# Fitting a nanobody to an Azospirillum DUF6916 protein

How does a binder grip a surface where charged and oily groups lie side by side? Glutamates are costly to take out of water, while hydrocarbon side chains favor burial. Our site, on a DUF6916 domain-containing protein from Azospirillum, has both.

Target: MTELRALSSALFGPHLNTVFTMVSEEGLEIAATLVACNEHPRNTMRGTLRTAFDLLLECPAEEVPHFNGASFTISHPAVGSFGPVYVERINPATPAGADKAVFQIIFN

Starting nanobody: QLQLVESGGGLVQAGGSMRLSCAASRNIKYDPVGWHRQAPGKQRELVAKISTLTTTYADSVKGRFTISRDNTKNTVYLQMNSLKVEDTAVYYCAAADFEDGRTYWGQGTQVTVSS

In silico complex, binder last:
Amino acid sequence: MTELRALSSALFGPHLNTVFTMVSEEGLEIAATLVACNEHPRNTMRGTLRTAFDLLLECPAEEVPHFNGASFTISHPAVGSFGPVYVERINPATPAGADKAVFQIIFN
Amino acid sequence: QLQLVESGGGLVQAGGSMRLSCAASRNIKYDPVGWHRQAPGKQRELVAKISTLTTTYADSVKGRFTISRDNTKNTVYLQMNSLKVEDTAVYYCAAADFEDGRTYWGQGTQVTVSS
């Protein structure tokens, strides 16, 4: 299990468009594709912390129940496992994505 | 609230087969569902679990038991083959409702394997 504070955007960038598995404490399993890894540079911490970033993942909406957010342990063959982390379900950015479930994970 | 009703238990000779059914009161397409068993004097143990992506089995039943789901009937099955006397137990169906965070249990069905 990789420590959350050791995660950086650089770890995920090589794995855009690959599938991550998310598992809740209740055992709900979601396979979702990493579609974005976005950095949000900050001046709040001097050199001791990673740059803040988020991950966007998606899957067909029909493959998941409705929920607003939940904690998941997340895994990928090349990245390993990390979590639990809070995963928020957000609205697709465009009407063309209306059949997708879109998930956001924020690392501050 | 989710209700679960097990059926299909009974008496079977060792080496025989039996299928248990767990009927749910609503769609359980996304919910993880497990079969557990409790033999006299023993703790309840997970036998098999089915989720959307994976199935898992206790080592003692691998290769002999198969869990499956029919979402059109809101039913989860446990096919038990090559039954052994040590499989004798009350079998319980349990489902985790992701939306309310609760685990729901059926009343159980007795399986007795005679030699």

Every structure and every shift in binding here is computed, not measured. Each step makes replacements in the template, the best design so far. Numbering is sequential along each chain, and residues belong to the nanobody unless marked as the target's.

## CDR1 and CDR2

Problem: True or false: with Tyr30 to Phe, the nanobody binds less well.

Solution: False; predicted binding improves. The starting design has no reliable pose, whereas Phe30 in CDR1 rests against target Glu63, Val64 and Pro65. Only a hydroxyl is removed, suggesting that this patch prefers a nonpolar ring. This becomes the template.

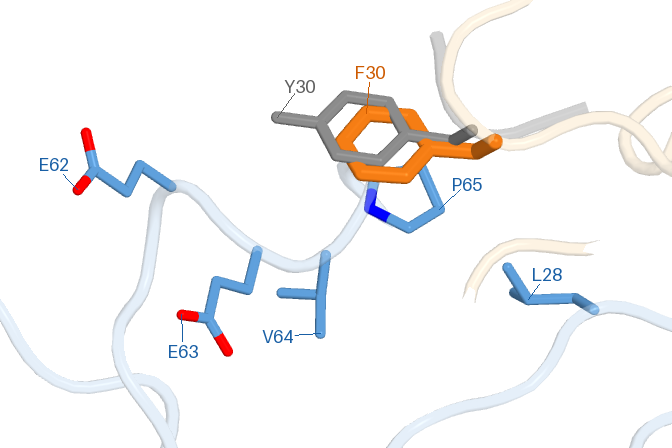
Tyr30 to Phe, old side chain gray and new orange, with target Glu63, Val64 and Pro65 in blue. Here and below, any dashes link polar atoms that lie close in one sampled model; only those that persist from model to model count as bonds in the text.

Problem: What do Phe30 to Tyr and Thr52 to Arg do to affinity?

Solution: They lower it sharply in the prediction. Phe30's packing and the hydrogen bond from CDR2's Thr52 to the backbone of target Glu29 give way to an uncertain pose. The restored hydroxyl is a suspect, but either replacement could contribute.

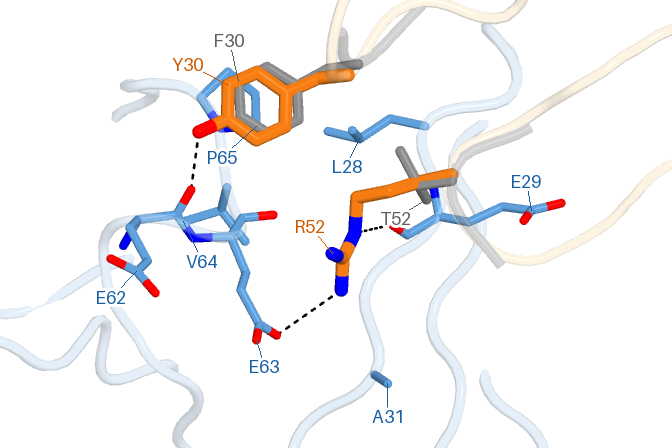
Phe30 to Tyr and Thr52 to Arg, with target Glu29, Glu63 and Pro65.

Problem: Would Phe30 to Val with Leu53 to Phe make binding worse or better?

Solution: Far worse, as modelled, with no dependable pose. In the template, Leu53 lies against target strand residues Glu29, Ile30 and Ala31. Valine may underfill one patch, or phenylalanine crowd the other.

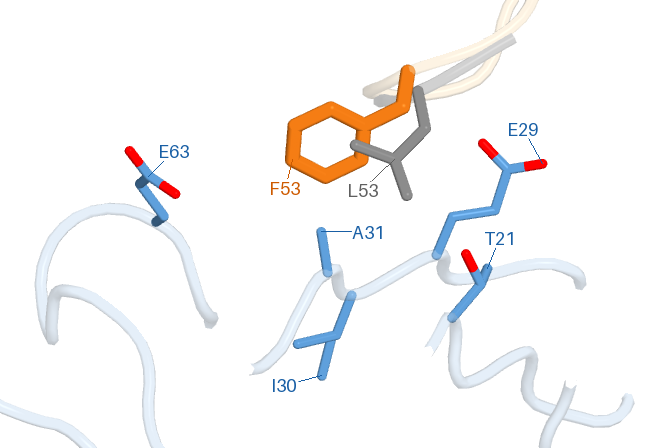
Leu53 to Phe, overlaid on the earlier pose, with target Glu29, Ile30 and Ala31.

## CDR3 and its neighboring loops

Problem: Up, down or flat: where do Lys29 to Met and Ala96 to Leu take binding?

Solution: Far down, by prediction, and the pose is unresolved. The template's Lys29 hydrogen-bonds to the backbone of target Glu62, which a methionine side chain cannot do. Ala96 only grazes target Glu26, though leucine might not fit there.

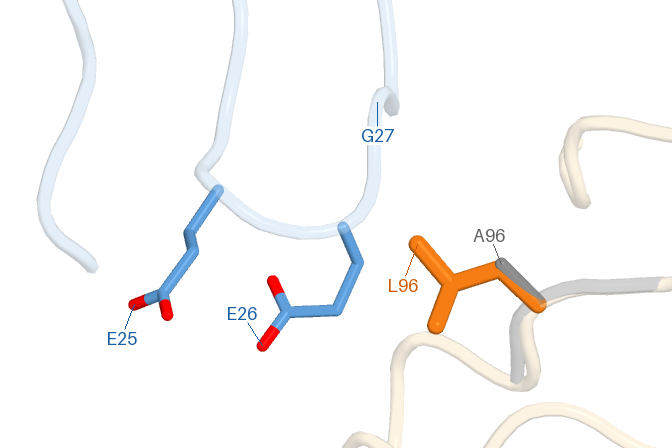
Ala96 to Leu, overlaid on the earlier pose, with target Glu25, Glu26 and Gly27.

Problem: Are Ala96 to Ser and Asp97 to Val likely to make the nanobody stickier?

Solution: Yes, it is predicted to be stickier, and both join the template. These CDR3 positions merely brush target Glu26 before and after, but neighboring Phe98 gains contact with target Pro65. Removing a negative charge near a glutamate may help, as may a resettled loop.

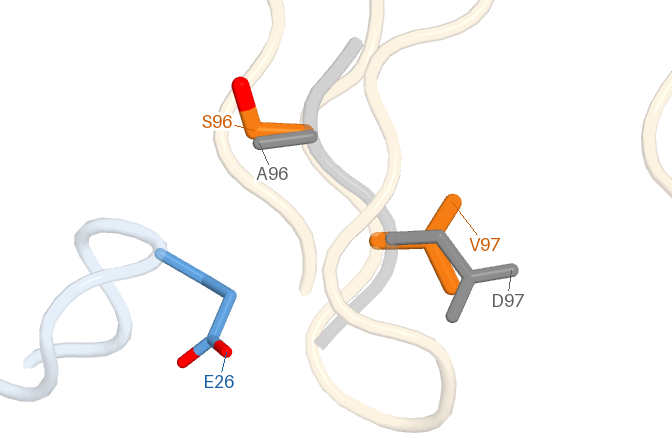
Ala96 to Ser and Asp97 to Val, with target Glu26.

Problem: True or false: Leu53 to Lys weakens binding.

Solution: True; computed binding falls steeply, and no convincing pose remains. Lysine might seem suited to an acidic target, but leucine covers target Ile30 and Ala31, where a charge is probably costly to bury.

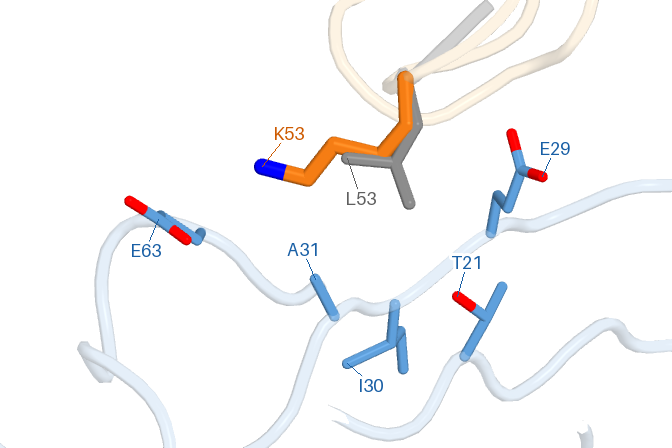
Leu53 to Lys, with target Glu29, Ile30 and Ala31.

Problem: What does Phe98 to Tyr do to affinity?

Solution: It greatly lowers predicted affinity. Phe98 nestles among target Ser24, Glu26, Leu28, Pro65, Phe67, Ala70 and Phe72; of these, tyrosine keeps only Pro65. This largely hydrophobic pocket apparently cannot accommodate the hydroxyl.

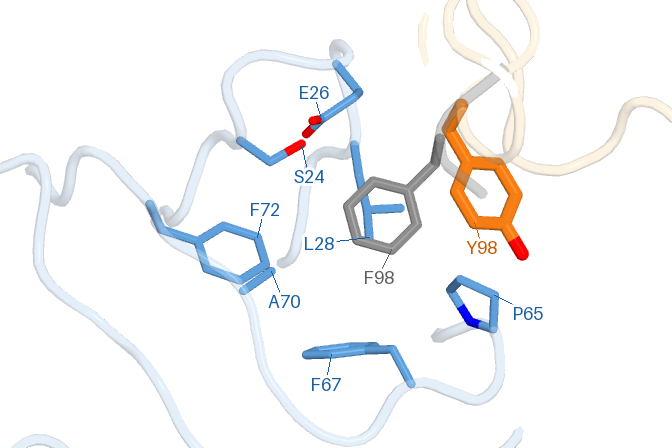
Phe98 to Tyr, with target Leu28, Pro65, Phe67 and Phe72.

## Along the target strand

Problem: Would Pro32 to Val with Thr54 to Ser make binding worse or better?

Solution: Better, in the model, so both are kept. Val32, like proline, touches target Gly27. Ser54 retains threonine's hydrogen bonds to target Glu29 without its packing. Ser51 gains hydrogen bonds to target Gly27 and Glu29, and Thr52 meets target Leu28, while Phe98 leaves target Glu26. Removing proline's constraint may let CDR2 settle closer.

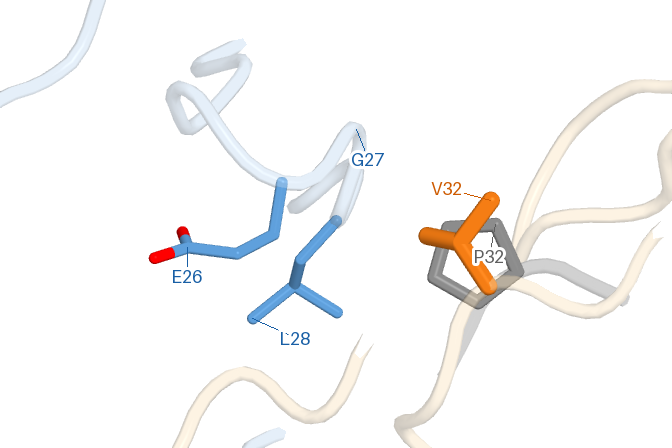
Pro32 to Val, with target Glu26, Gly27 and Leu28.

Problem: Up, down or flat: how do Leu53 to Trp and Val97 to Tyr affect binding?

Solution: Predicted binding goes far down, with no trustworthy placement. Large rings replace a leucine fitted against the target strand and a valine skimming target Glu26. Crowding at either position is plausible.

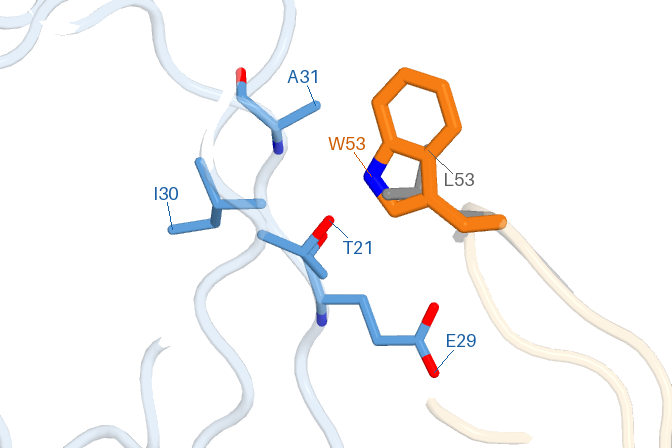
Leu53 to Trp, with target Glu29, Ile30 and Ala31.

Problem: Are Ser51 to His and Leu53 to Asn likely to tighten the grip?

Solution: No, a much weaker grip is expected, and the pose becomes uncertain. Histidine may be too bulky where serine bonds to target Gly27 and Glu29, and asparagine too polar to replace leucine against the strand.

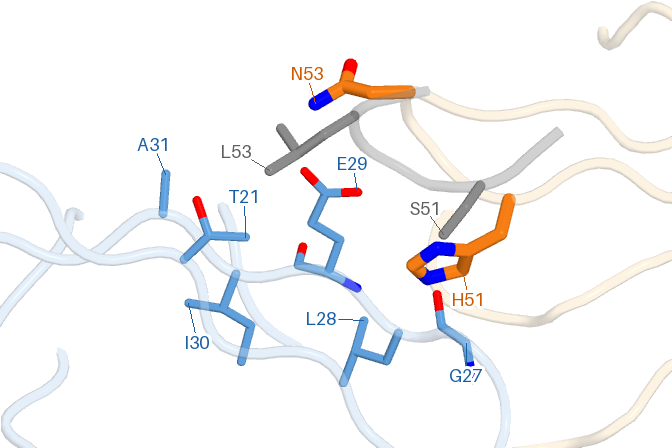
Ser51 to His and Leu53 to Asn, with target Gly27 through Ala31.

Problem: True or false: with Phe30 to Tyr and Val32 to Pro, binding falls below the template's.

Solution: True, by a wide predicted margin. Tyr30 keeps the ring's packing and adds hydrogen bonds to the backbone of target Glu62 and Val64, while Pro32 still touches target Gly27. Yet Ser51 loses its hydrogen bonds, and Thr52 its contact with target Leu28. New bonds in one place need not improve the whole interface.

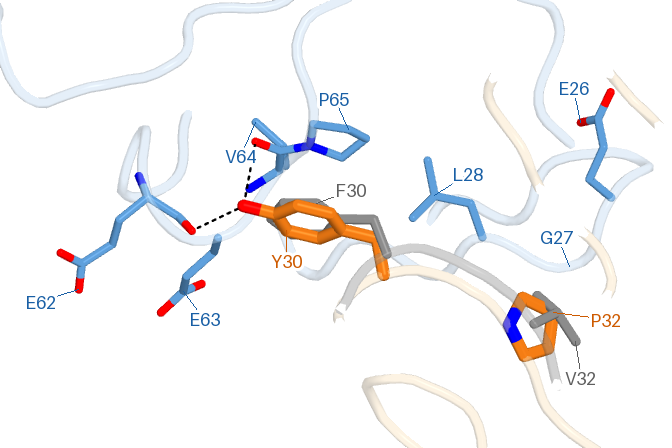
Phe30 to Tyr and Val32 to Pro, with target Gly27, Glu62 and Val64.

Problem: What happens to affinity with Phe30 to Leu and Ser51 to Lys?

Solution: Computed affinity drops heavily, leaving no credible pose. Leucine may cover target Glu63, Val64 and Pro65 less well than a ring, or lysine may overfill serine's place beside target Glu29 despite the attractive charge.

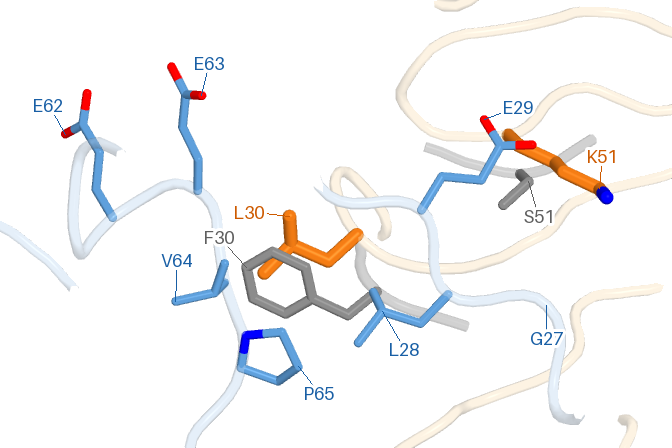
Phe30 to Leu and Ser51 to Lys, with target Glu29, Glu63 and Pro65.

## The pocket, its rim and the adjoining strand

Problem: Would Glu99 to Leu make this a worse binder or a better one?

Solution: A better one, by prediction, and it becomes the template. Glu99 hardly reaches target Pro65 and His66. Leu99 leans on target Ala70 and its backbone hydrogen-bonds to target Glu26, although Leu53 loses target Ile30. Trading an acid for a hydrocarbon plausibly adds burial and eases repulsion.

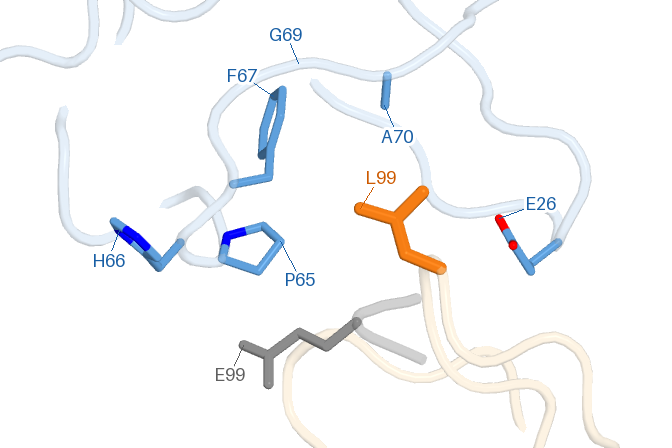
Glu99 to Leu, with target Glu26, Pro65, His66 and Ala70.

Problem: Up, down or flat for Thr52 to Arg alone?

Solution: Down, in the model. Threonine touches target Leu28 and bonds to the backbone of target Glu29. Arginine instead makes a salt bridge and a hydrogen bond with target Glu63, and Ser51 loses its bond to target Gly27. The strand contacts seem worth more than the charge pair.

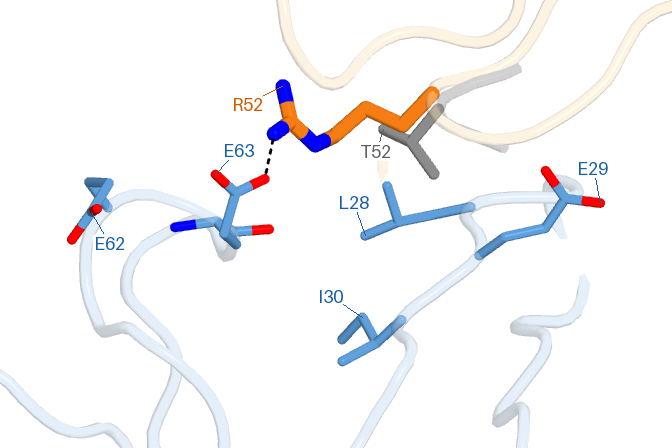
Thr52 to Arg, with target Leu28, Glu29 and Glu63.

Problem: Are Val32 to Ala and Ser51 to Gly likely to make the nanobody stickier?

Solution: No, it is predicted to be less sticky. Valine touches target Glu26 and Gly27, alanine only the latter. Glycine gives up serine's hydrogen bonds, and Leu99 slips off target Ala70. Despite some gains elsewhere in CDR2, the smaller side chains probably fit more loosely.

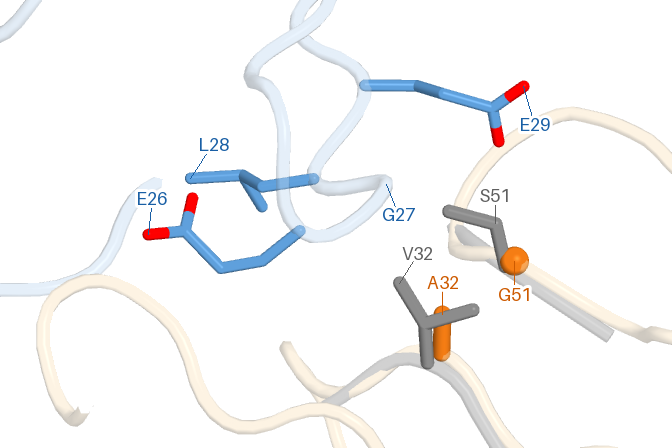
Val32 to Ala and Ser51 to Gly, with target Glu26, Gly27 and Glu29.

Problem: True or false: Ser54 to Thr costs affinity.

Solution: False; predicted affinity is about the same, and the template keeps serine. Both residues hydrogen-bond to target Glu29, and threonine's extra packing brings no evident benefit. This hints that Val32 mattered more in their earlier joint gain.

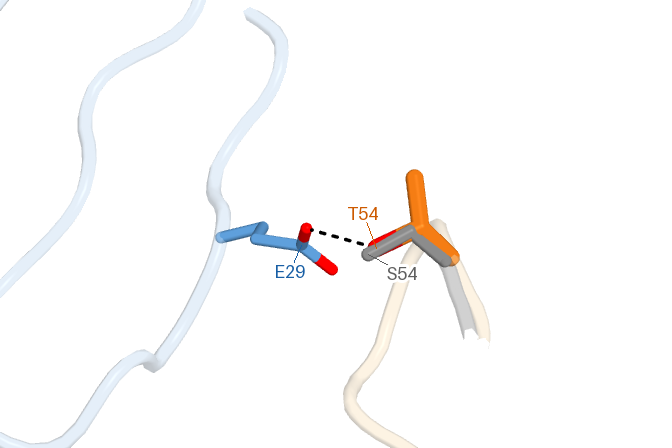
Ser54 to Thr, with target Glu29.

Problem: What does Phe98 to Ile do to affinity?

Solution: It lowers modelled affinity severely. Isoleucine reaches only target Glu26 and Leu28, abandoning most of the pocket, and Leu99 loses its hydrogen bond and packing. Hydrophobicity alone seems insufficient without the ring's shape and reach.

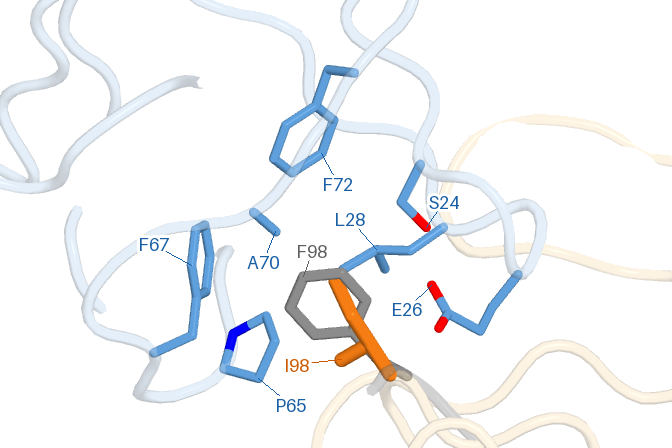
Phe98 to Ile, with target Glu26, Leu28, Phe67 and Phe72.

Problem: Would Ser51 to Ala make binding worse or better?

Solution: Neither; predicted binding holds roughly level, and serine stays. Alanine loses the hydrogen bonds to target Gly27 and Glu29 but still touches the latter, to which Thr52's backbone gains a bond. Small size may matter more here than the hydroxyl.

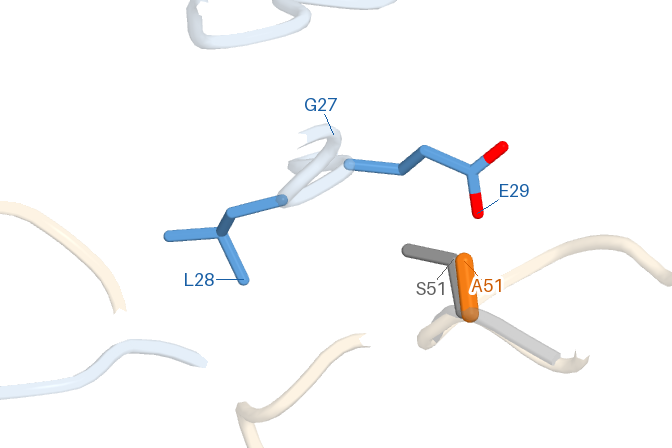
Ser51 to Ala, with target Gly27, Leu28 and Glu29.

## The whole interface

The best design carries Tyr30 to Phe, Pro32 to Val, Thr54 to Ser, Ala96 to Ser, Asp97 to Val and Glu99 to Leu. It is predicted to bind far better than the start, with a confidently modelled interface.

Final nanobody: QLQLVESGGGLVQAGGSMRLSCAASRNIKFDVVGWHRQAPGKQRELVAKISTLSTTYADSVKGRFTISRDNTKNTVYLQMNSLKVEDTAVYYCAASVFLDGRTYWGQGTQVTVSS

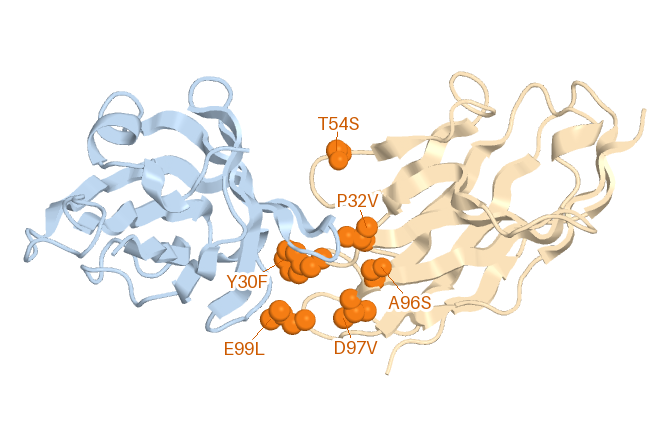
The final complex, target pale blue and nanobody pale orange, with side chains that differ from the start as orange spheres.

What does this target want? The predictions favor phenylalanine at two positions: Phe98 in the hydrophobic pocket, and Phe30 against target Leu28, Glu63, Val64 and Pro65. Val32 and Leu99 add nonpolar contacts around them, while Lys29 bonds to the target backbone.

Along the target strand, they favor a compact CDR2 gathered around target Glu29: serine or alanine at 51, threonine at 52, leucine at 53, and serine or threonine at 54.

They disfavor tyrosine at 30 or 98, isoleucine at 98, arginine at 52 and lysine at 53, however inviting the target's acids look. Smaller side chains at 30 and bulkier ones at 51 or 53 also seem best avoided, though that evidence comes only from paired replacements.